# Minibinder mutants against an FCD domain-containing protein

The target was an FCD domain-containing protein from Alphaproteobacteria.

Target sequence: MLEAEGVLTTHPRSGIQFVRPGLELTHAIYQFRSIIERAAVRVFAETADESLLETLTTRHTALIARIEAHGVTPDDLTEVDAVEQLIHASVTGIMQNPLIDISYRRMMIYLRLLRLDRKFTAPIILRTLREHMEILNACTRRDADAAEAALQAHLHAAIQRNIGFM

Starting binder: MRKVRVKINLDGKLRRYTLYFDGNEVDVYDDDDDDDDPVMTLYFEGDVIDVYFPDDDDDFFDLLYEILFIIYIPEQQ

Here is the predicted structure of the unmutated complex.
Amino acid sequence: MLEAEGVLTTHPRSGIQFVRPGLELTHAIYQFRSIIERAAVRVFAETADESLLETLTTRHTALIARIEAHGVTPDDLTEVDAVEQLIHASVTGIMQNPLIDISYRRMMIYLRLLRLDRKFTAPIILRTLREHMEILNACTRRDADAAEAALQAHLHAAIQRNIGFM
Amino acid sequence: MRKVRVKINLDGKLRRYTLYFDGNEVDVYDDDDDDDDPVMTLYFEGDVIDVYFPDDDDDFFDLLYEILFIIYIPEQQ
């Protein structure tokens, strides 16, 4: 008996299936990211509040300094994950488009699944944070073309880190 | 059966959860809720993950994203 009706009281529940991405789905994920994030980061560069840019910049530079000085601690991993979520949610959220928001959040589940077995080493984390800084610096200058180029370079480097040379 | 207690920040609110691990199943309970049912159940089988949740949970993806992070942090250390 592979599946039996539960003997416990149950509530109506939705089920959804996720699959850890293979090469084709990984490529599709990063194409989706490129389409959405490149458009969004141009708007973000032109319109984001200076206080948000300052917060993002300060949190990234503080992380870089700590990791360069002491290596990566468990508290640093939590902050790295938090700033990763914050920068991308801030960028895509600038569009104020609920369809973009829900689609991007669903895609983030696949990104989490892709990275489940990855170890977050100091060199990889520092490279990622410095790539984010190139984006943020362009946004601070209000240079939408540079922000988009920096984001594109970041996504290109990020997919290489996830799949190696394939 | 293993259980893990965690605090998860969802949209600026810190909430408490207990995860129960039983074979290939993880049940997630919201410790701040009096409901006896889990708010999320995950089944792992190879590369496939089935996720079940109440129909009225608008924060499903945000919670799932954090739960998956928690599941793998201890194994990396």
């Amino acid at each position: 008996m592979l599946e039996a009706e539960g003997v416990l009281t149950t509530h109506p529940r939705s089920g959804i299936q996720f699959v850890r991405p293979g090469l084709e789905l990984t490529h599709a994920i990063y194409q989706f990211r490129s389409i959405i994030e490149r458009a969004a980061v141009r708007v973000f560069a032109e319109t984001a509040d200076e206080s948000l840019l300052e917060t993002l910049t300060t949190r990234h530079t503080a992380l870089i300094a700590r990791i360069e000085a002491h290596g990566v601690t468990p508290d640093d991993l939590t902050e790295v994950d938090a700033v990763e979520q914050l920068i991308h949610a801030s960028v895509t959220g600038i569009m104020q488009n609920p369809l973009i928001d829900i689609s991007y959040r669903r895609m983030m589940i696949y990104l989490r699944l892709l990275r489940l077995d990855r170890k977050f080493t100091a060199p990889i984390i520092l490279r990622t944070l410095r790539e984010h800084m190139e984006i943020l610096n362009a946004c601070t200058r209000r240079d939408a073309d540079a922000a988009e180029a920096a984001l594109q370079a970041h996504l290109h480097a990020a997919i290489q880190r996830n799949i190696g040379f394939m | 059966m293993r259980k893990v207690r965690v605090k998860i920040n969802l949209d600026g609110k810190l909430r408490r959860y207990t995860l129960y691990f039983d074979g290939n199943e993880v049940d997630v309970y919201d410790d701040d809720d009096d409901d006896d049912d889990p708010v999320m159940t995950l089944y792992f089988e190879g590369d496939v993950i089935d996720v079940y949740f109440p129909d009225d949970d608008d924060d499903f993806f945000d919670l799932l994203y954090e739960i998956l992070f928690i599941i793998y942090i201890p194994e990396q250390q």

Every structure and binding outcome here was computed rather than measured.

## D47R/I49F/F61W

In the starting binder, Asp47 and Ile49 made backbone hydrogen bonds with target Arg20 and Phe18, respectively, while helical Phe61 lay against target Ile102, Arg105, Arg106 and Ile109. The triple mutant was predicted to bind more weakly.

The backbone bonds survived and Phe49 reached target Phe18 and Leu113, but Trp61 traded Ile102 and Arg105 for Ile16 and Phe18. Two larger rings may have crowded this surface, though no single mutation could be blamed.

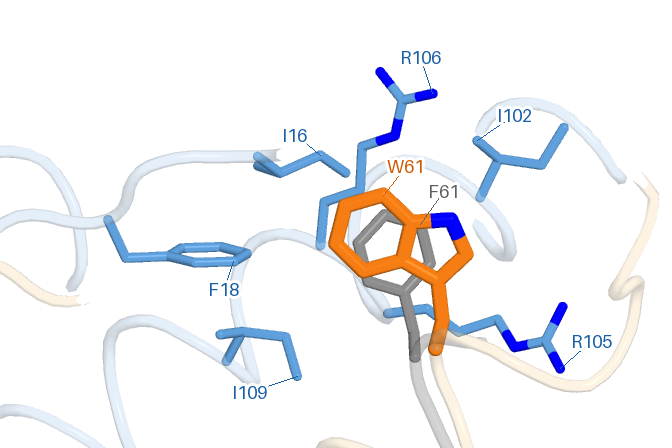
F61W with target Phe18, Ile102, Arg105 and Ile109; old side chains are gray, new ones orange and target residues blue. In every panel, a dashed line is a polar contact in that particular model; a bond that most other predictions lack is treated as absent in the text.

## I49L/F69G/Y72Q

Binder Ile49 paired with target Phe18 through its backbone. On the binder's helix, Phe69 rested on target Asp81 and Arg112, and Tyr72 on Leu116. Predicted affinity rose, and this mutant became the current lead.

Leu49 added side-chain packing with target Phe18 and Leu113, Gly69 only grazed Arg112, and Gln72 kept Leu116 while hydrogen bonding to the Arg115 backbone. Better nonpolar packing, the new bond or removal of a ring from charged surroundings could each have helped.

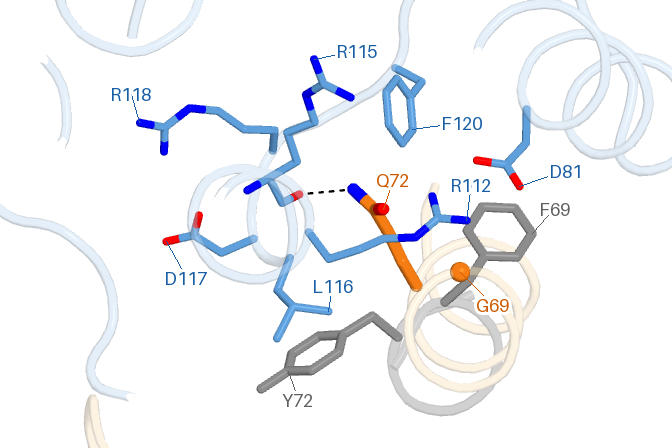
Y72Q and F69G with target Asp81, Arg112, Arg115 and Leu116.

## F44V/L68F/Q72H

Binder Phe44, on a strand, brushed target Leu116. Leu68 sat against target Arg112 and Leu113, and Gln72 contacted Arg115 and Leu116. This mutant underperformed the current lead by a wide margin in silico.

No reliable binding arrangement emerged, leaving open which mutation was responsible.

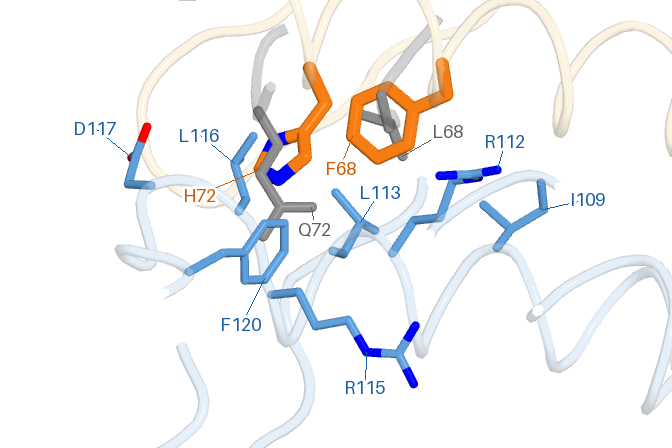
Q72H and L68F with target Arg112, Leu113, Arg115 and Leu116.

## L49D

Leu49, on the binder strand that paired with the target, touched target Phe18 and Leu113. Aspartate here was predicted to weaken binding greatly.

The complex could not be modelled with confidence. Burying a carboxylate against two hydrophobic side chains would strip it of water without supplying a partner, a likely cause of the loss.

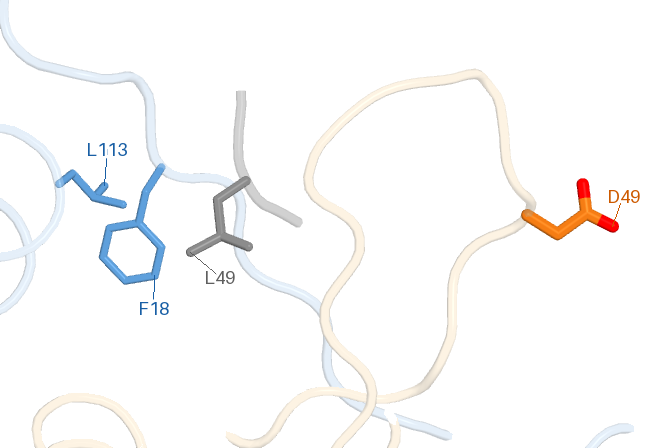
L49D, overlaid on the earlier design's pose, with target Phe18 and Leu113.

## Y65W/L68A/Q76N

On the binder's helix, Tyr65 covered target Gln85, Met108 and Arg112, and Leu68 met Arg112 and Leu113. The binder's loop residue Gln76 had no consistent partner. Predicted affinity fell sharply.

Trp65 added target Ile109 and a hydrogen bond to Gln85, Ala68 no longer reached Leu113, and Asn76 remained unengaged. A gap left by alanine was plausible, but so was a poor fit of tryptophan.

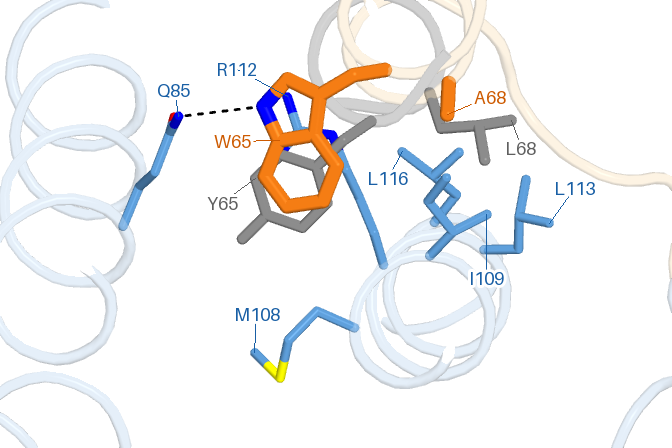
Y65W and L68A with target Gln85, Met108, Arg112 and Leu113.

## L68F

This mutant changed only binder Leu68, the neighbor of target Arg112 and Leu113. It was predicted to bind far more weakly than the current lead.

Phe68 touched target Ile109 in place of Leu113, and binder Phe61 lost target Ile102 and Arg105. The ring may have disturbed how the helix sat. Alanine had also lost Leu113, suggesting that this site needed leucine's shape as well as its hydrophobicity.

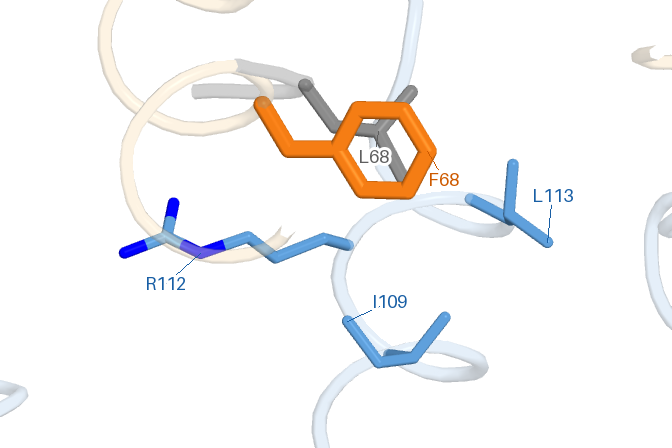
L68F with target Ile109, Arg112 and Leu113.

## L49Y/F53M/D62Y

Binder Leu49 contacted target Phe18 and Leu113, Phe53 paired with the Ser14 backbone and leaned on Ile16, and Asp62 formed a salt bridge with Arg105. Together, the mutations were predicted to weaken binding substantially.

Tyr49 hydrogen bonded to target Arg20 and reached Leu116, but gave up side-chain packing on Phe18. Met53 lost the backbone pairing, Tyr62 lost the salt bridge, and binder Tyr52 lost its hydrogen bond to target Arg13. These losses probably outweighed the new contacts.

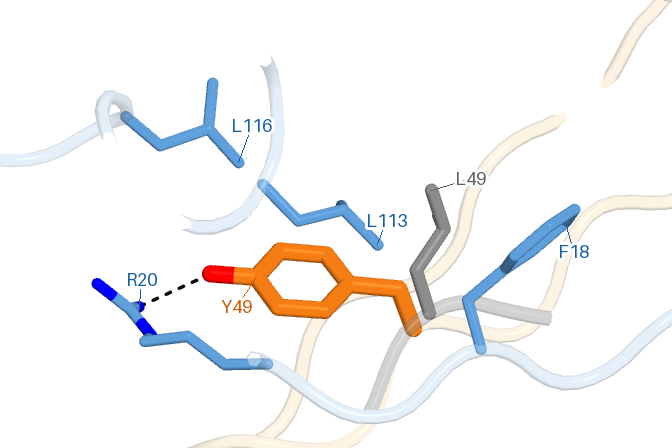
L49Y with target Phe18, Arg20, Leu113 and Leu116.

## T41R/V51S/Y52F

Binder Thr41 had hydrogen bonded to target Arg13 in the starting design. On the pairing strand, Val51 bonded to the target Ile16 backbone and touched Phe18, while Tyr52 engaged Arg13 and Gly15. Predicted affinity dropped steeply.

The prediction settled on no dependable pose. Serine offers less nonpolar surface and favors strands less than valine, and Arg41 could have repelled target Arg13, but neither explanation was tested alone.

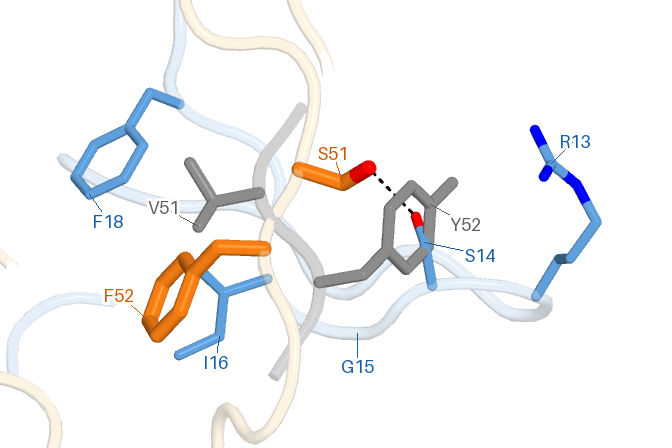
V51S and Y52F with target Arg13, Gly15, Ile16 and Phe18.

## F53K/L68P/Q72N

Binder Phe53 lay against target Ser14 and Ile16, Leu68 against Arg112 and Leu113, and Gln72 against Arg115 and Leu116. In silico, the mutant underperformed severely.

Its placement on the target was uncertain. Proline tends to break helices, and lysine would put a charge near target Ile16, so several causes were possible.

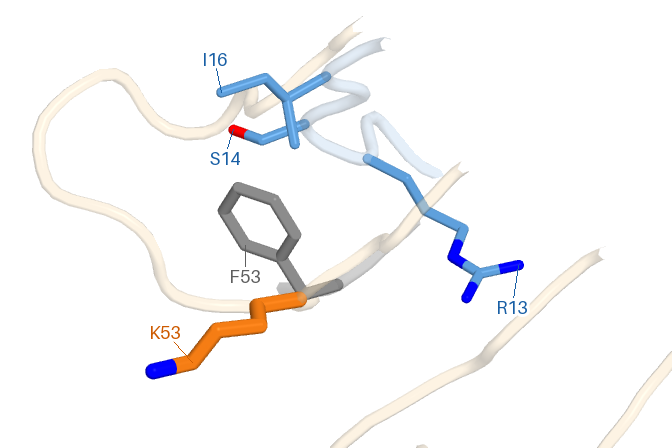
F53K, superimposed on the earlier design's pose, with target Arg13, Ser14 and Ile16.

## F61L

In the current lead, Phe61 spanned target Phe18, Ile102, Arg105, Arg106 and Ile109. With leucine there, the binder was predicted to bind more tightly, and F61L was carried forward.

Leu61 kept only target Arg105, Arg106 and Ile109. Elsewhere, binder Asp47 lost a salt bridge to target Arg20, and Leu49 lost side-chain packing on Phe18. These contacts did not explain the gain. A smaller side chain may have let the helix settle more comfortably, consistent with the earlier decline of the mutant containing Trp61.

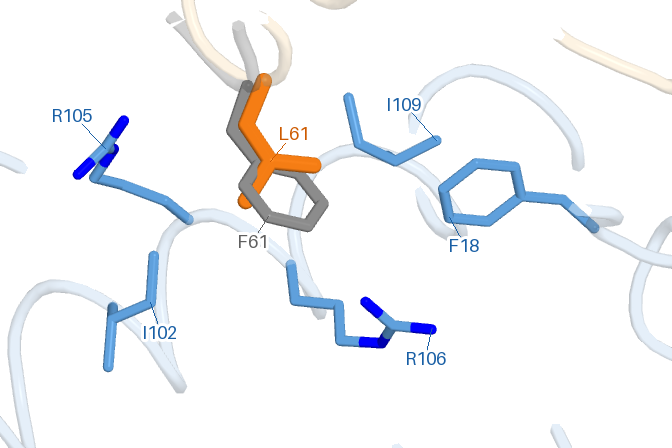
F61L with target Phe18, Ile102, Arg105, Arg106 and Ile109.

## D50N/P54R/Y65S

Binder Asp50 hydrogen bonded to target Gln17, Pro54 skimmed Pro12 through Ser14, and Tyr65 covered Gln85, Met108, Ile109 and Arg112. This combination underperformed the current lead in silico.

Asn50 kept its bond, Arg54 found no lasting partner, and Ser65 exchanged the ring's packing for a side-chain hydrogen bond to target Arg112. Binder Asp55 also lost several contacts with target Pro12 through Ser14. The cause could not be assigned from this mutant alone.

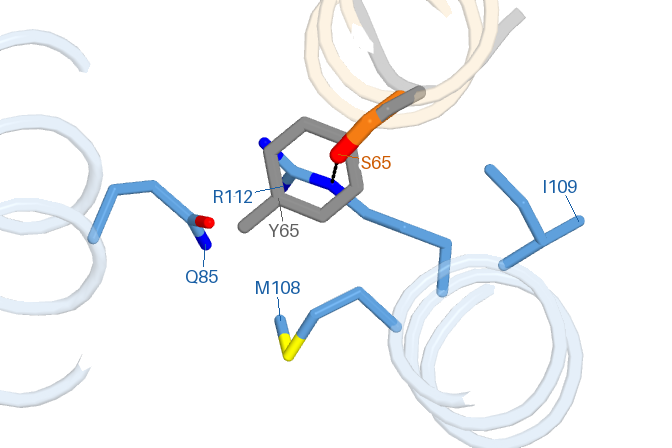
Y65S with target Gln85, Met108, Ile109 and Arg112.

## Y65S

Here binder Tyr65, which covered target Gln85, Met108, Ile109 and Arg112, was the only residue replaced. Predicted affinity was essentially unchanged, and the current lead was retained.

Ser65 bonded to target Arg112 through both backbone and side chain, and binder Asp47 regained its salt bridge with target Arg20. These polar contacts may have offset the lost packing. The ring appeared dispensable, implicating D50N, P54R or their combination with Y65S in the preceding decline.

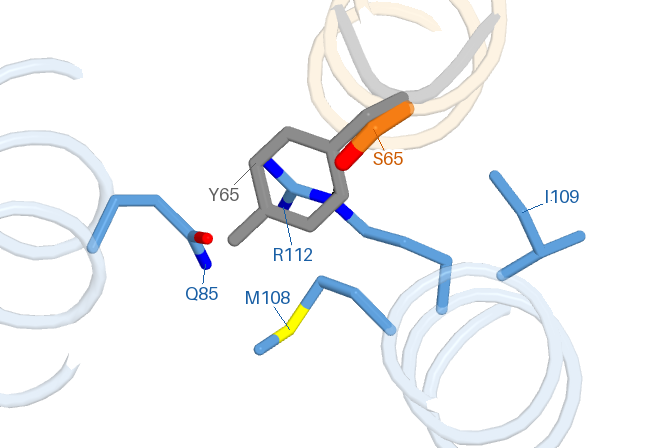
Y65S alone, with target Gln85, Met108, Ile109 and Arg112.

## D37Y/Y43R/P54I

Binder Asp37, in a loop, lightly touched target Thr10 and His11. Tyr43 had no regular partner, and Pro54 skimmed target Pro12 through Ser14. The mutant performed on a par with the current lead in silico and was not adopted.

Tyr37 settled against target His11 and Ile54 against Arg13, while Arg43 stayed unengaged. Binder Asp55 lost several contacts with the same target segment, so gains and losses may have cancelled.

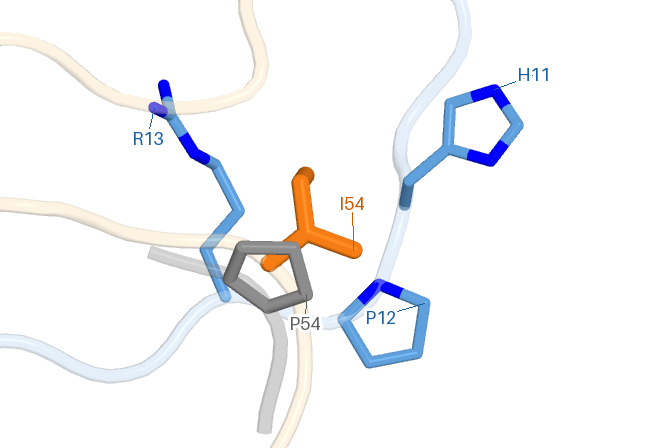
P54I with target His11, Pro12 and Arg13.

## F53Y/D55E/E66D

Binder Phe53 met target Ser14 and Ile16, Asp55 contacted Pro12 and Arg13 and hydrogen bonded to Ser14, and Glu66 bonded to Gln85. The mutations were predicted to leave binding about the same, and the current lead stood.

Tyr53 preserved the pairing and added target Gly15. Glu55 lost the Ser14 bonds, and the shorter Asp66 scarcely reached Gln85. Those bonds seemed expendable, at least with an aromatic ring still at binder position 53.

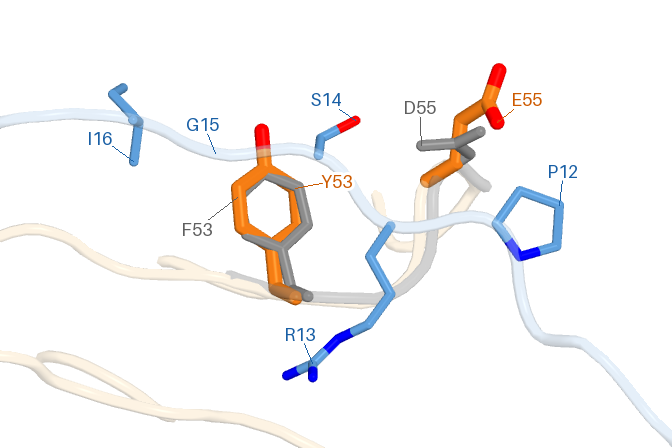
F53Y and D55E with target Pro12, Arg13, Ser14, Gly15 and Ile16.

## M40Q/D55T/Y65E

Binder Met40 grazed target Arg13, Asp55 held Pro12 through Ser14, and Tyr65 covered Gln85, Met108, Ile109 and Arg112. The mutant was predicted to bind much more weakly.

Glu65 formed a salt bridge with target Arg112, but neither Gln40 nor Thr55 kept steady contact, and binder Tyr52 lost its bond to target Arg13. Since serine had been tolerated at binder position 65, loosening at the strand's end seemed a likelier cause than losing the ring.

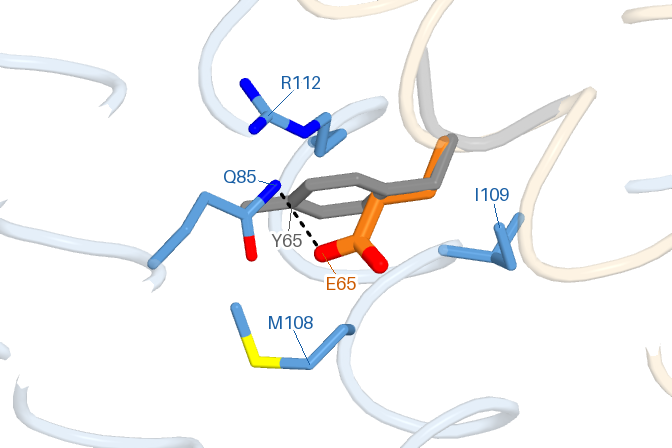
Y65E with target Gln85, Met108, Ile109 and Arg112.

## D56R

Asp56, in the binder's acidic loop between strand and helix, made no persistent target contact. Reversing its charge lowered predicted affinity.

Arg56 was equally unengaged, yet binder Tyr52 lost its bond to target Arg13, and Asp55 stopped packing against Pro12 and Arg13. The effect was probably indirect, through a changed loop shape or weaker attraction to this arginine-rich surface.

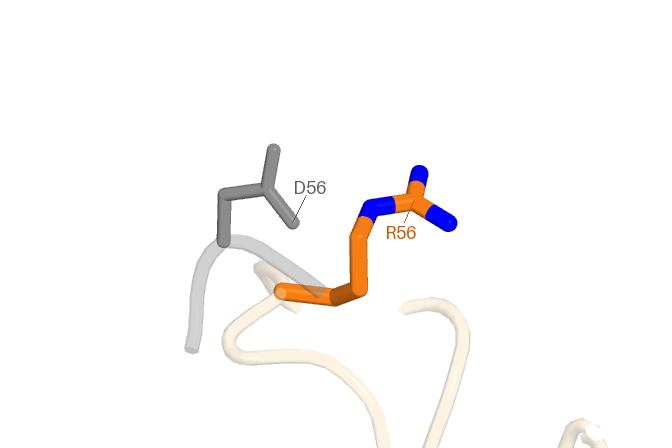
D56R, with no target residue near enough to be drawn.

## V48I

Val48, on the binder's pairing strand, rested against target Gln17. Isoleucine made no appreciable difference to predicted affinity, so the current lead was kept.

Ile48 held the same contact, and binder Leu49 regained packing on target Phe18. Both valine and isoleucine are beta-branched and suit strands, which probably made them interchangeable here.

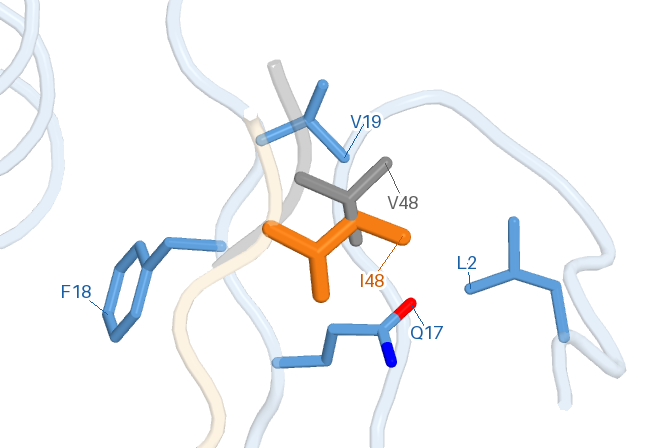
V48I with target Gln17, Phe18 and Val19.

## Final design

The best design combined I49L/F69G/Y72Q with F61L. Its interface was modelled with confidence, and it was predicted to bind far more tightly than the starting binder.

Final binder: MRKVRVKINLDGKLRRYTLYFDGNEVDVYDDDDDDDDPVMTLYFEGDVLDVYFPDDDDDFLDLLYEILGIIQIPEQQ

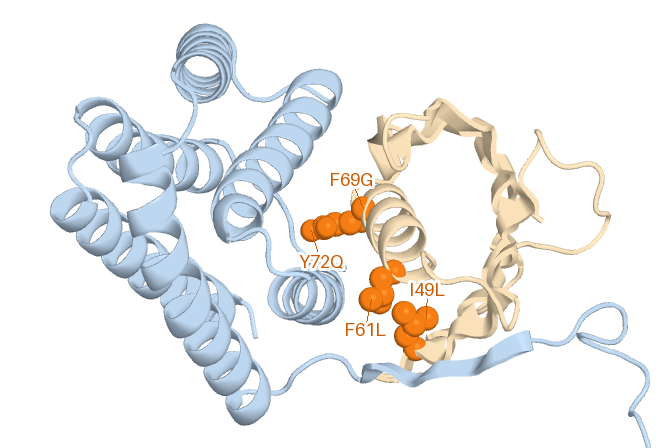
The final complex, with the target pale blue, the binder pale orange and side chains that differ from the start as orange spheres.

## What the predictions favored

The predictions favored a binder strand, residues 47 to 53, paired backbone to backbone with target Ser14, Ile16, Phe18 and Arg20. Its side chains were best kept hydrophobic toward the target's nonpolar surface: Leu49 at target Leu113, Val51 at Phe18 and an aromatic residue 53 at Ile16. Aspartate at binder position 49 was strongly disfavored. Acidic residues were preferred in the following loop, where even the non-contacting Asp56 did not tolerate arginine.

On the binder's helix, fit appeared to matter more than bulk. Leucine beat phenylalanine both at position 61, against target Arg105, Arg106 and Ile109, and at position 68, against Arg112 and Leu113. Position 65 accepted tyrosine or serine. Asp62 paired with target Arg105 and Gln72 with the Arg115 backbone, though neither was tested alone, nor was Gly69.

The changes to avoid, by these predictions, were larger rings at the helix's leucine sites, charge against the hydrophobic patch, and mutations that loosened the strand's hold on target Arg13.